# Reading a Binding Site: A Minibinder Against a Bacteroidota Exo-alpha-sialidase

One aspartate stands out at this site: an acidic side chain on a loop, beside a surface built mostly from strands. The target is an exo-alpha-sialidase from Bacteroidota, possibly a single domain of it. Sialidases remove terminal sialic acids from sugar chains.

Target sequence: MDGVMIATDQKGIKRSTDNGKHWEWVIAEGGVGIAVERINRGIAAITYSAATKSRRLRISMDKGETWQIIDEGMPPSPLISSIKQVGQYLICGHPDGIYRSADMGKTWKKVLRGVNDKESLFIEAWKNSSSENKMVFKLHVSGDTLYAAVVPAGC

Starting binder, 67 residues: SEMYLGKLILYDEKNNKLPIYIENSSRKKVEERAKELLKAIKGTVRATLYIKDDDGKKWKDEYKKEN

Folding the sequences together gives this model.
Amino acid sequence: MDGVMIATDQKGIKRSTDNGKHWEWVIAEGGVGIAVERINRGIAAITYSAATKSRRLRISMDKGETWQIIDEGMPPSPLISSIKQVGQYLICGHPDGIYRSADMGKTWKKVLRGVNDKESLFIEAWKNSSSENKMVFKLHVSGDTLYAAVVPAGC
Amino acid sequence: SEMYLGKLILYDEKNNKLPIYIENSSRKKVEERAKELLKAIKGTVRATLYIKDDDGKKWKDEYKKEN
Repeated sequence: MDGVMIATDQKGIKRSTDNGKHWEWVIAEGGVGIAVERINRGIAAITYSAATKSRRLRISMDKGETWQIIDEGMPPSPLISSIKQVGQYLICGHPDGIYRSADMGKTWKKVLRGVNDKESLFIEAWKNSSSENKMVFKLHVSGDTLYAAVVPAGC
Repeated sequence: SEMYLGKLILYDEKNNKLPIYIENSSRKKVEERAKELLKAIKGTVRATLYIKDDDGKKWKDEYKKEN
């Protein structure tokens, strides 16, 4: 993007500074790279970590050279689904809710309760599609507005 | 409060629900985006919008699609 490419891969997150000719691993923890997302002054990434059997959320403020874990203010989960920035806030989709951070992931506040309540209309709406699917939030940002939809995990 | 969270429930003619969450630093923009979604998404006929700010203050609006 600014002369740097960041990509997800089956083995983690990789980085190129020569337009994709050579790649180096920047996150490799025995699990798949789930997502990369540009944020105002950096890059966020979600990876699965075999060591913790959970998805880990990281940011980099140096074009992907170094990464900081920022998920410790939320319950561990293999289903952390999305990360976006709107204004000064980071927003994370989690199976037990939508979390918001005003401090680039140092602390998180749950701002919306999760959708895995058995009496939730979201659960009823997905009942016929698969009983095996957990529901997560998929986030989208347009301009200064964040949208969230409930989708089956893996979508 | 710095942020407003909207829970938009869109309905079709059979009362099936499609919930969409909207967050913005302006309550007016949450309302505008909700109306835009109702207009844009095929098959929806009406919506209920619940808004909450960071202090727990709440608003509720209802919209009907013009056809």

That aspartate is the target's Asp144. Around it lie Thr145, Leu146, Tyr147 and Ala148, then a greasy patch that includes Ile91, Ile98, Leu112 and Phe137. Arg100 adds a positive charge. The starting binder meets this surface with its second strand (Tyr21 to Asn24), its first helix (Lys29, Arg33, Leu37) and a few loop residues.

Structures and outcomes alike are computed: each verdict on binding is a prediction drawn from a modeled interface, not a measurement. Each step alters the running best, and only a predicted improvement is carried forward.

## Pro19Thr

Pro19 sits in the binder's loop just before strand 2 and has no steady contact with the target. The replacement is a small polar residue.

The binder bearing Pro19Thr is predicted to engage the target less tightly than the running best does, so proline stays. The model gives Thr19 no dependable placement, and the contacts don't explain the loss. One possible reason is that proline holds its backbone more rigidly than threonine.

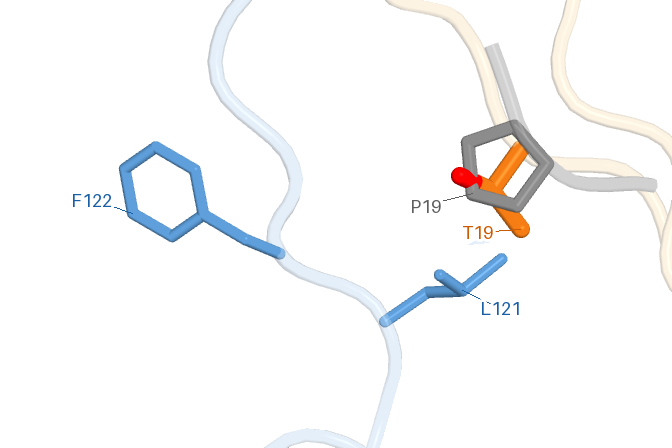
Close-up of Pro19Thr with target residues Leu121 and Phe122; the old side chain is gray, the new one orange and the target's residues blue. Each close-up shows one of several predicted models, with close polar atoms joined by dashes; the text counts only contacts that most of the models share.

## Met3Gln

Met3, in a loop near the binder's start, lies against the target's Tyr89 and Arg100. Glutamine is similar in length but polar.

When Met3Gln is modeled, the predicted stability of the complex is about unchanged, and the running best keeps methionine. Gln3 touches the same two residues. Presumably, similar size lets either side chain cover them.

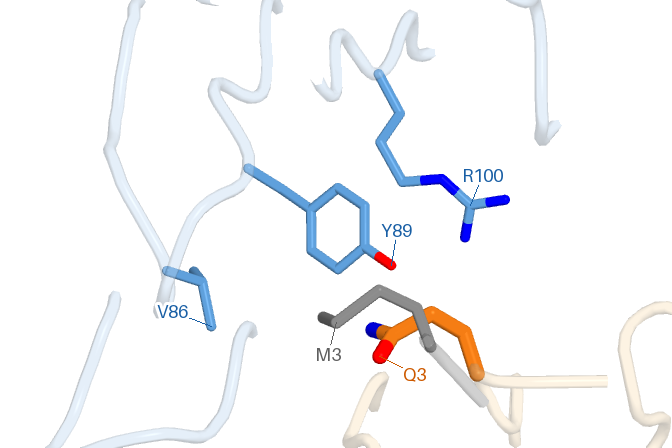
Close-up of Met3Gln with target residues Val86, Tyr89 and Arg100.

## Leu18Lys

Leu18 is a loop residue next to Pro19, with no steady target contact. The replacement trades a greasy side chain for a charged one.

Here's what Leu18Lys is predicted to do to this binder: it raises affinity. Lys18 is carried forward. It makes no steady contact either, so the interface doesn't account for the gain; a charged side chain may simply suit an exposed loop better.

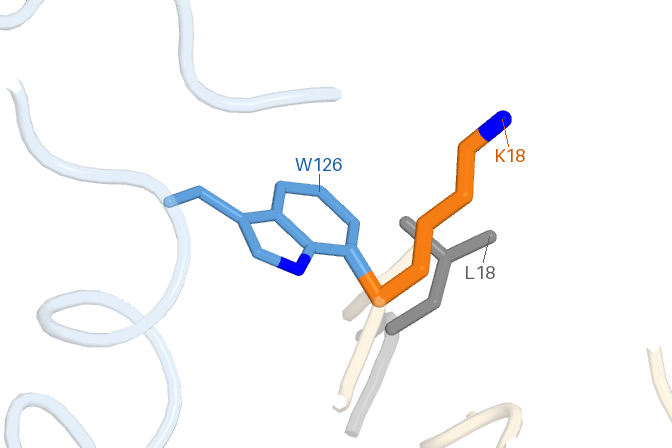
Close-up of Leu18Lys with target residue Trp126.

## Glu2Asp/Glu23Met/Leu37Asn

Three replacements arrive together. Glu2, in the first loop, has no steady contact. Glu23, on strand 2, forms a salt bridge with the target's Arg100, lies against Leu146 and shares a backbone hydrogen bond with it. Leu37, on helix 1, rests on Tyr147.

The binder bearing all three is predicted to engage the target far more tightly than the running best does, and all three are carried forward. Met23 keeps the backbone bond and reaches Ile91, Ile98 and Leu146. Asp2 now meets Tyr89, while Asn37 has only a marginal touch on Tyr147. Methionine plausibly suits greasy neighbors better than a charged glutamate, but this step alone can't divide the credit.

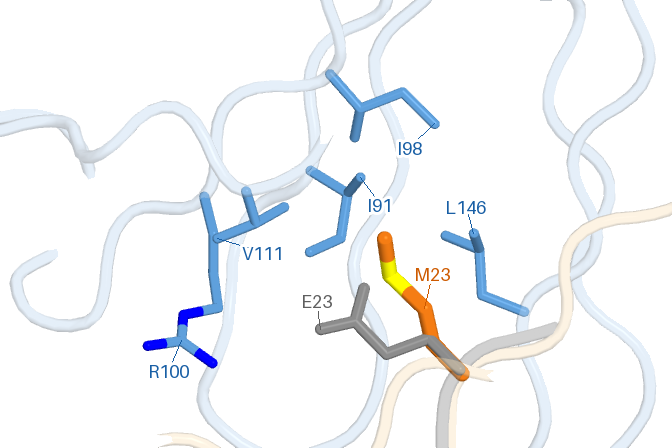
Close-up of Glu23Met with target residues Ile91, Ile98, Arg100, Val111 and Leu146.

## Tyr21Lys

Tyr21, on strand 2, lies against the target's Leu112, Phe137 and Ala148, and pairs with Ala148 through a backbone hydrogen bond. Lysine puts a charge there.

When Tyr21Lys is modeled, the complex is predicted to be strongly destabilized, and tyrosine stays. Lys21 has no reliable modeled position. The likely reason is that a charged side chain is a poor match for this nonpolar patch.

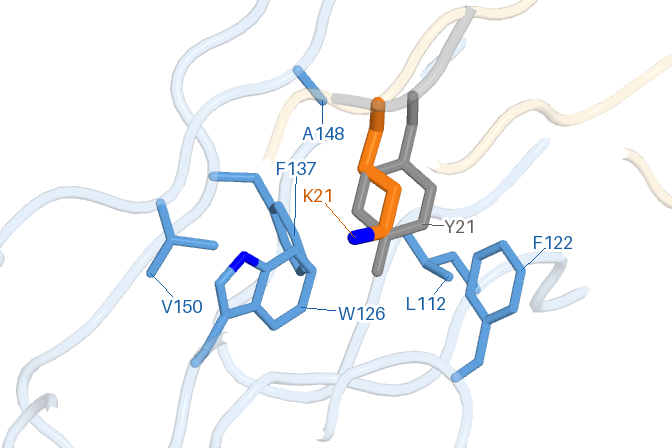
Close-up of Tyr21Lys with target residues Leu112, Phe122, Trp126, Phe137, Ala148 and Val150.

## Asn37Phe

Asn37, adopted earlier on helix 1, only grazes the target's Tyr147. Phenylalanine offers a large aromatic ring instead.

Here's what Asn37Phe is predicted to do to this binder: it keeps affinity about unchanged. Asn37 remains. Phe37 does settle against Tyr147, yet the added contact brings no predicted gain, perhaps because this position lies at the edge of the interface.

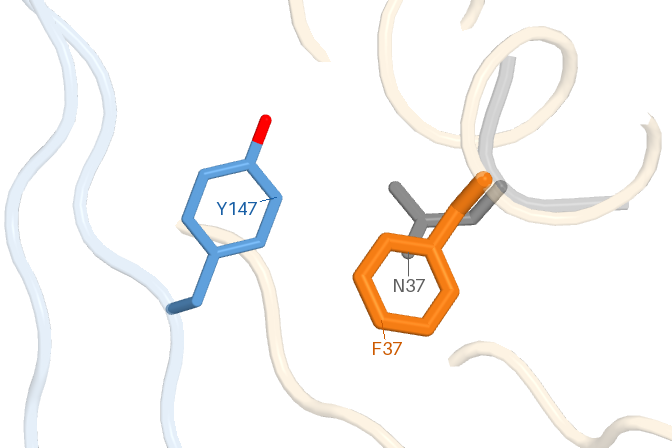
Close-up of Asn37Phe with target residue Tyr147.

## Tyr21Met

Tyr21 comes up again, with its contacts to the target's Leu112, Phe137 and Ala148. This replacement is nonpolar and flexible, without a ring.

The binder bearing Tyr21Met is predicted to engage the target less tightly than the running best does, so tyrosine stays. Met21 keeps the backbone bond, Leu112 and Ala148, and gains Phe122, but loses Phe137; elsewhere, the binder's Met3 touches Arg100. The missing aromatic ring may be the cost.

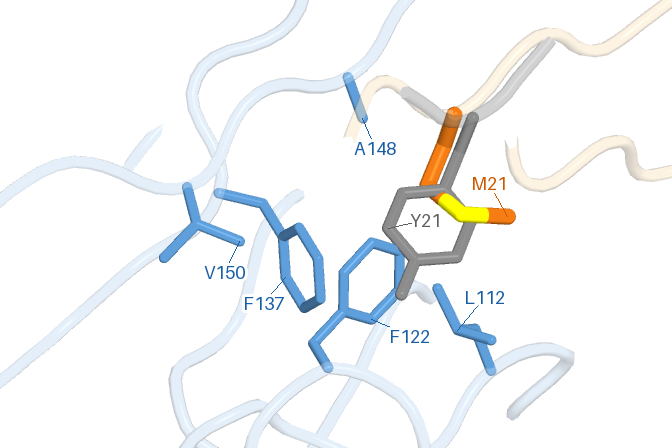
Close-up of Tyr21Met with target residues Leu112, Phe122, Phe137, Ala148 and Val150.

## Asn16Gly

Asn16 is in the loop ahead of strand 2, away from the target. Glycine removes its side chain altogether.

When Asn16Gly is modeled, the complex is predicted to be stabilized, and Gly16 joins the running best. It has no steady target contact, so the contacts leave the gain unexplained.

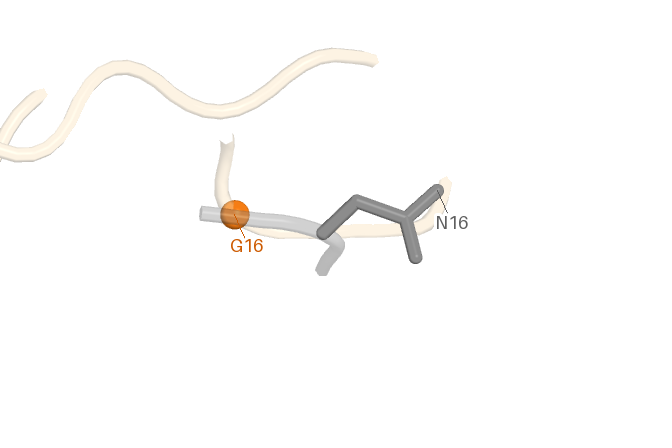
Close-up of Asn16Gly, with no target residue close enough to be drawn.

## Lys18Val/Lys29Glu/Asp54Leu

Lys18 has a marginal touch on the target's Met135. Lys29, on helix 1, forms a salt bridge with Asp144. Asp54, in a loop, forms another with Arg100. All three charges are removed or reversed.

Here's what the trio is predicted to do to this binder: it lowers affinity. None is kept. Val18 and Glu29 have no steady contact, and Leu54 touches Arg100 without a salt bridge. Asp2 gains a hydrogen bond to the target's Gln88, but Asn24 loses one to Asp144. An acidic Glu29 facing an acidic Asp144 is a likely part of the problem, though the three effects can't be separated.

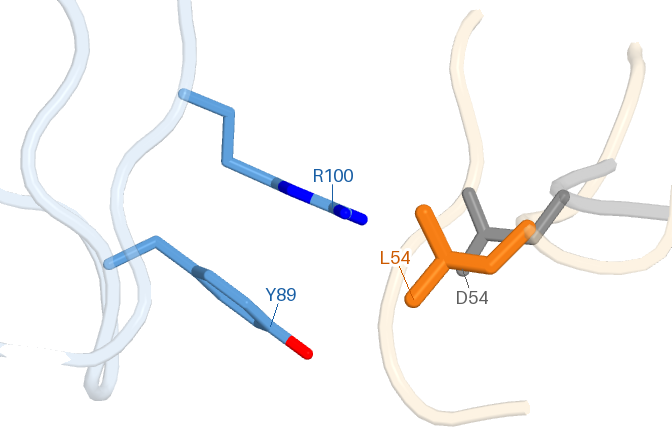
Close-up of Asp54Leu with target residues Tyr89 and Arg100.

## Met23Trp/Lys29His/Lys52Ile

Met23 here rests on the target's Leu146 and keeps its backbone bond there. Lys29 has its salt bridge with Asp144, and Lys52, on strand 3, has a slight touch on Val111.

The binder bearing all three is predicted to engage the target far less tightly than the running best does, and none is adopted. No replacement has a trustworthy placement. Tryptophan's bulk may be hard to fit at 23, but the blame can't be assigned.

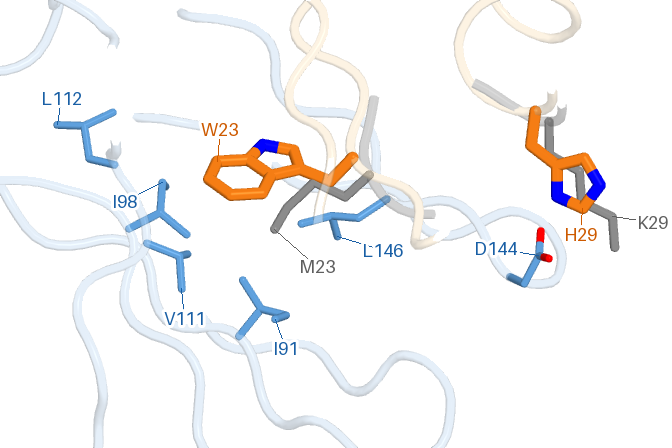
Close-up of Met23Trp and Lys29His with target residues Ile91, Ile98, Val111, Leu112, Asp144 and Leu146.

## Pro19His

Pro19 now grazes the target's Ala148 and Ala149. Histidine is larger and polar.

When Pro19His is modeled, the complex is predicted to be destabilized, and proline stays. His19 retains only a faint touch on Ala149. So small a change in contact doesn't explain the result, although histidine, like threonine, lacks proline's rigidity.

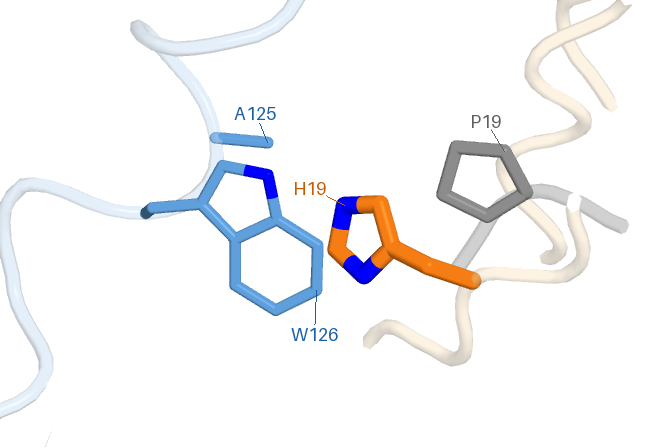
Close-up of Pro19His with target residues Ala125 and Trp126.

## Asn24His

Asn24, on strand 2, is the binder's closest partner for the loop aspartate. Its side chain hydrogen-bonds to the backbone and side chain of Asp144 and to Thr145.

Here's what Asn24His is predicted to do to this binder: it lowers affinity by a large margin. Asparagine stays. His24 keeps a hydrogen bond to Asp144 and lies against Thr145, but the other hydrogen bonds are gone. So is Lys29's salt bridge with Asp144, while Lys18 moves onto the target's Trp126. Histidine's larger ring probably fits less well here than compact asparagine.

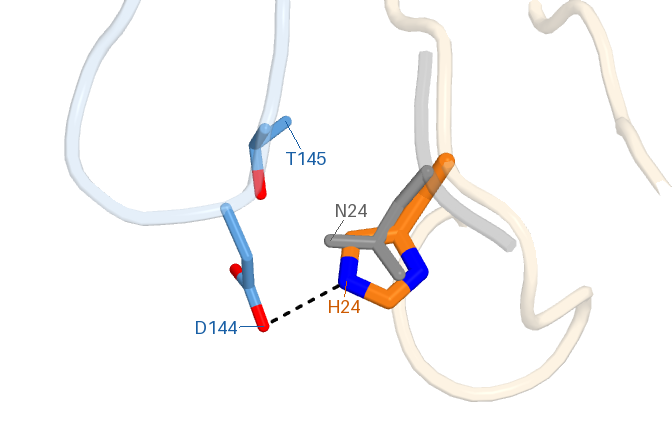
Close-up of Asn24His with target residues Asp144 and Thr145.

## Lys18Ser/Pro19Ala/Ile22Tyr

Lys18 and Pro19 have only marginal contacts, with the target's Met135 and with Ala148 and Ala149. Ile22, on strand 2, rests on Tyr147.

The binder bearing all three is predicted to engage the target far less tightly than the running best does, and the running best is unchanged. No new side chain can be placed with confidence. Tyrosine's extra size at 22 is one suspect among three.

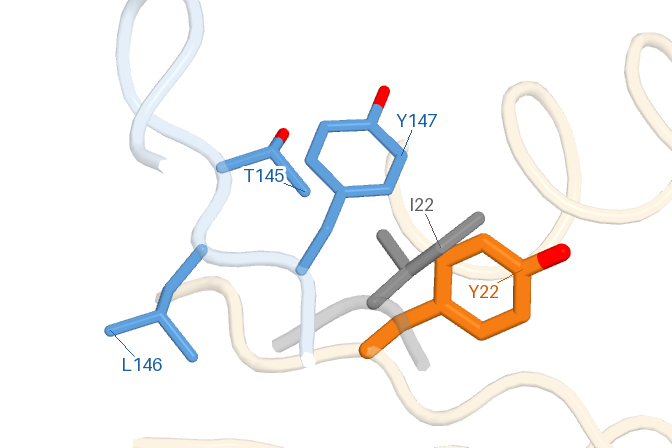
Close-up of Ile22Tyr with target residues Thr145, Leu146 and Tyr147.

## Met23Val/Asn24His/Arg33Val

Met23 meets the target's Leu146, Asn24 hydrogen-bonds to Asp144 and Thr145, and Arg33, on helix 1, lies against Thr145 and Tyr147.

When these three are modeled together, the complex is predicted to be strongly destabilized, and none is kept. The model offers no dependable position for any of them. Asn24His is already predicted to be very costly alone, so it probably contributes; the shares of the two valines remain unknown.

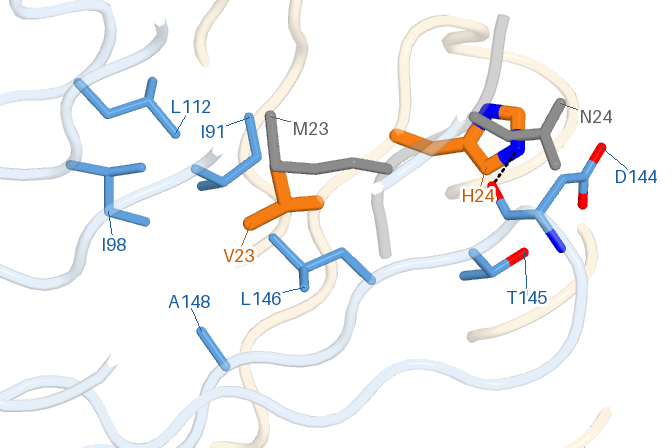
Close-up of Met23Val and Asn24His with target residues Ile91, Ile98, Leu112, Asp144, Thr145, Leu146 and Ala148.

## Lys28Glu

Lys28 is on helix 1 beside Lys29, but has no steady target contact. The replacement reverses its charge.

Here's what Lys28Glu is predicted to do to this binder: it keeps affinity about unchanged. Lysine remains. Glu28 makes no steady contact either, which fits the result, though Lys18 now rests on the target's Trp126.

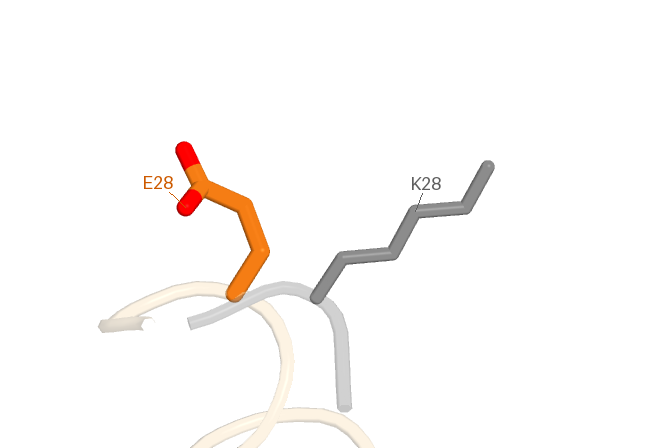
Close-up of Lys28Glu, with no target residue close enough to be drawn.

## Met3Trp

Met3 still covers the target's Tyr89 and Arg100. Tryptophan brings much more aromatic surface.

The binder bearing Met3Trp is predicted to engage the target about as tightly as the running best does, so methionine stays. Trp3 keeps both contacts and adds Ile91. As with glutamine, the position seems tolerant, and extra size earns nothing clear.

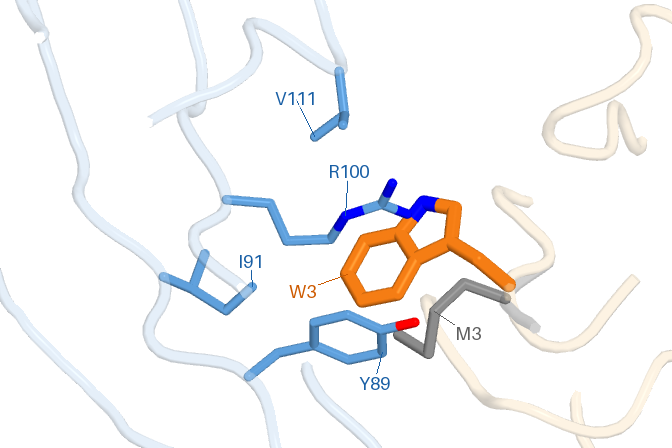
Close-up of Met3Trp with target residues Tyr89, Ile91, Arg100 and Val111.

## Tyr21Phe/Asn24Ser/Lys28Glu

Tyr21 covers the target's Leu112, Phe137 and Ala148; Asn24 hydrogen-bonds to Asp144 and Thr145; Lys28 touches nothing steadily.

When the three are modeled together, the complex is predicted to be strongly destabilized, and all are dropped. Phe21 keeps its predecessor's contacts and adds Phe122, while Ser24 only brushes Asp144 and Thr145. Serine's shorter side chain is the likelier culprit, but Tyr21Phe isn't tested alone.

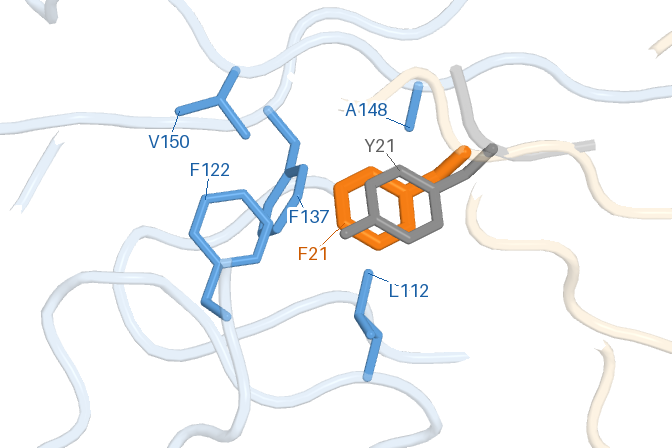
Close-up of Tyr21Phe with target residues Leu112, Phe122, Phe137, Ala148 and Val150.

## Met23Glu

This step restores the starting residue at 23 while leaving the rest of the running best alone. Met23 rests on the target's Leu146 and shares its backbone bond.

Here's what Met23Glu is predicted to do to this binder: it lowers affinity by a large margin. Methionine stays. Glu23 regains the salt bridge with Arg100 and keeps Leu146, yet that doesn't compensate. The greasy surroundings probably favor an uncharged side chain, and this single replacement isolates methionine's value.

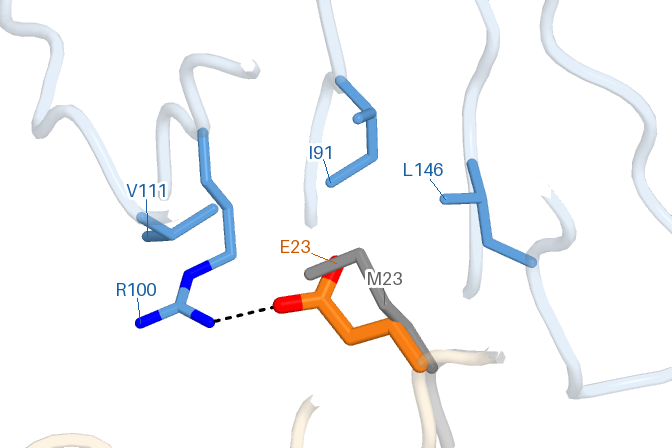
Close-up of Met23Glu with target residues Ile91, Arg100, Val111 and Leu146.

## Glu13Lys/Tyr50Lys/Asp53Gly

Glu13 is in a loop, and Tyr50 and Asp53 are on strand 3. None has a steady target contact.

The binder bearing all three is predicted to engage the target more tightly than the running best does, and all three are carried forward. The new residues make no steady contact either. The binder becomes more positively charged, but whether that helps, or which replacement matters, can't be told.

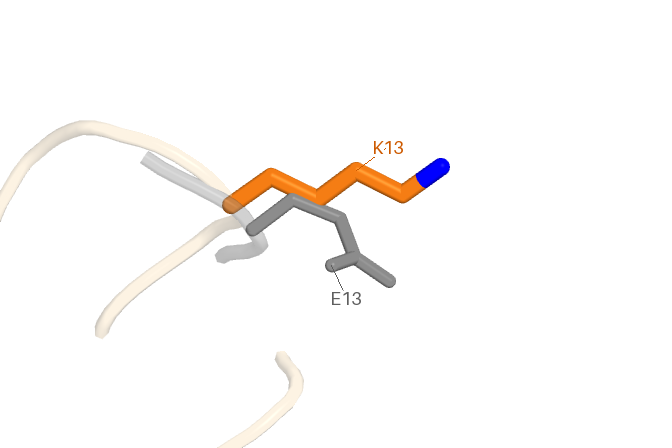
Close-up of Glu13Lys, with no target residue close enough to be drawn.

## The Best Design and What the Target Wants

The overall best is this last running best, predicted to bind far more tightly than the starting design. It carries Glu2Asp, Glu13Lys, Asn16Gly, Leu18Lys, Glu23Met, Leu37Asn, Tyr50Lys and Asp53Gly.

Best design: SDMYLGKLILYDKKNGKKPIYIMNSSRKKVEERAKENLKAIKGTVRATLKIKGDDGKKWKDEYKKEN

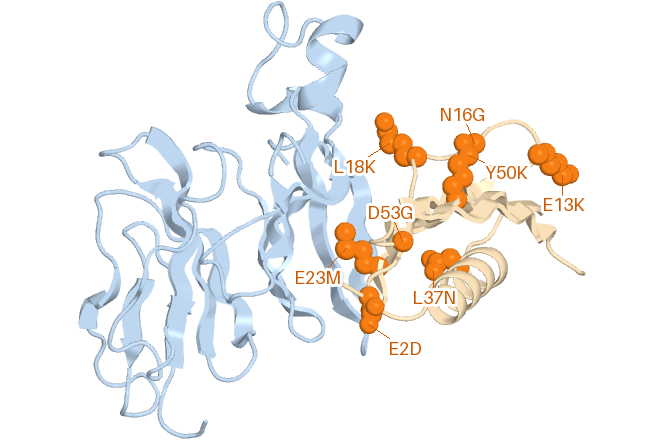
The whole complex, target pale blue and binder pale orange, with side chains that differ from the start shown as orange spheres.

Strand 2 of the binder carries the interface. The predictions favor tyrosine at 21, against the target's Leu112, Phe137 and Ala148: lysine and methionine both do worse alone, while phenylalanine fails only in company. At 23 they favor methionine, a flexible nonpolar side chain for Ile91, Ile98 and Leu146. Glutamate is clearly worse there despite its salt bridge; tryptophan and valine appear only in groups that fail. At 24 they favor asparagine, small and polar, for Asp144 and Thr145. Histidine is much worse alone, and serine is suspect.

Around that strand, charge should complement charge: Lys29 with Asp144, and Asp54 with Arg100. Losing these pairs coincides with weaker predicted binding, but only in grouped replacements. Ile22 and Arg33 also look worth keeping, with the same doubt.

Positions 3 and 37 are more forgiving, and bigger side chains there add contacts without a clear predicted gain. Pro19 is best left alone, since threonine and histidine each do worse. Finally, look beyond the contacts: Leu18Lys and Asn16Gly are each predicted to help without steadily touching the target. What to avoid is a charge in the greasy patch, a poor substitute for Asn24, or an acid facing Asp144.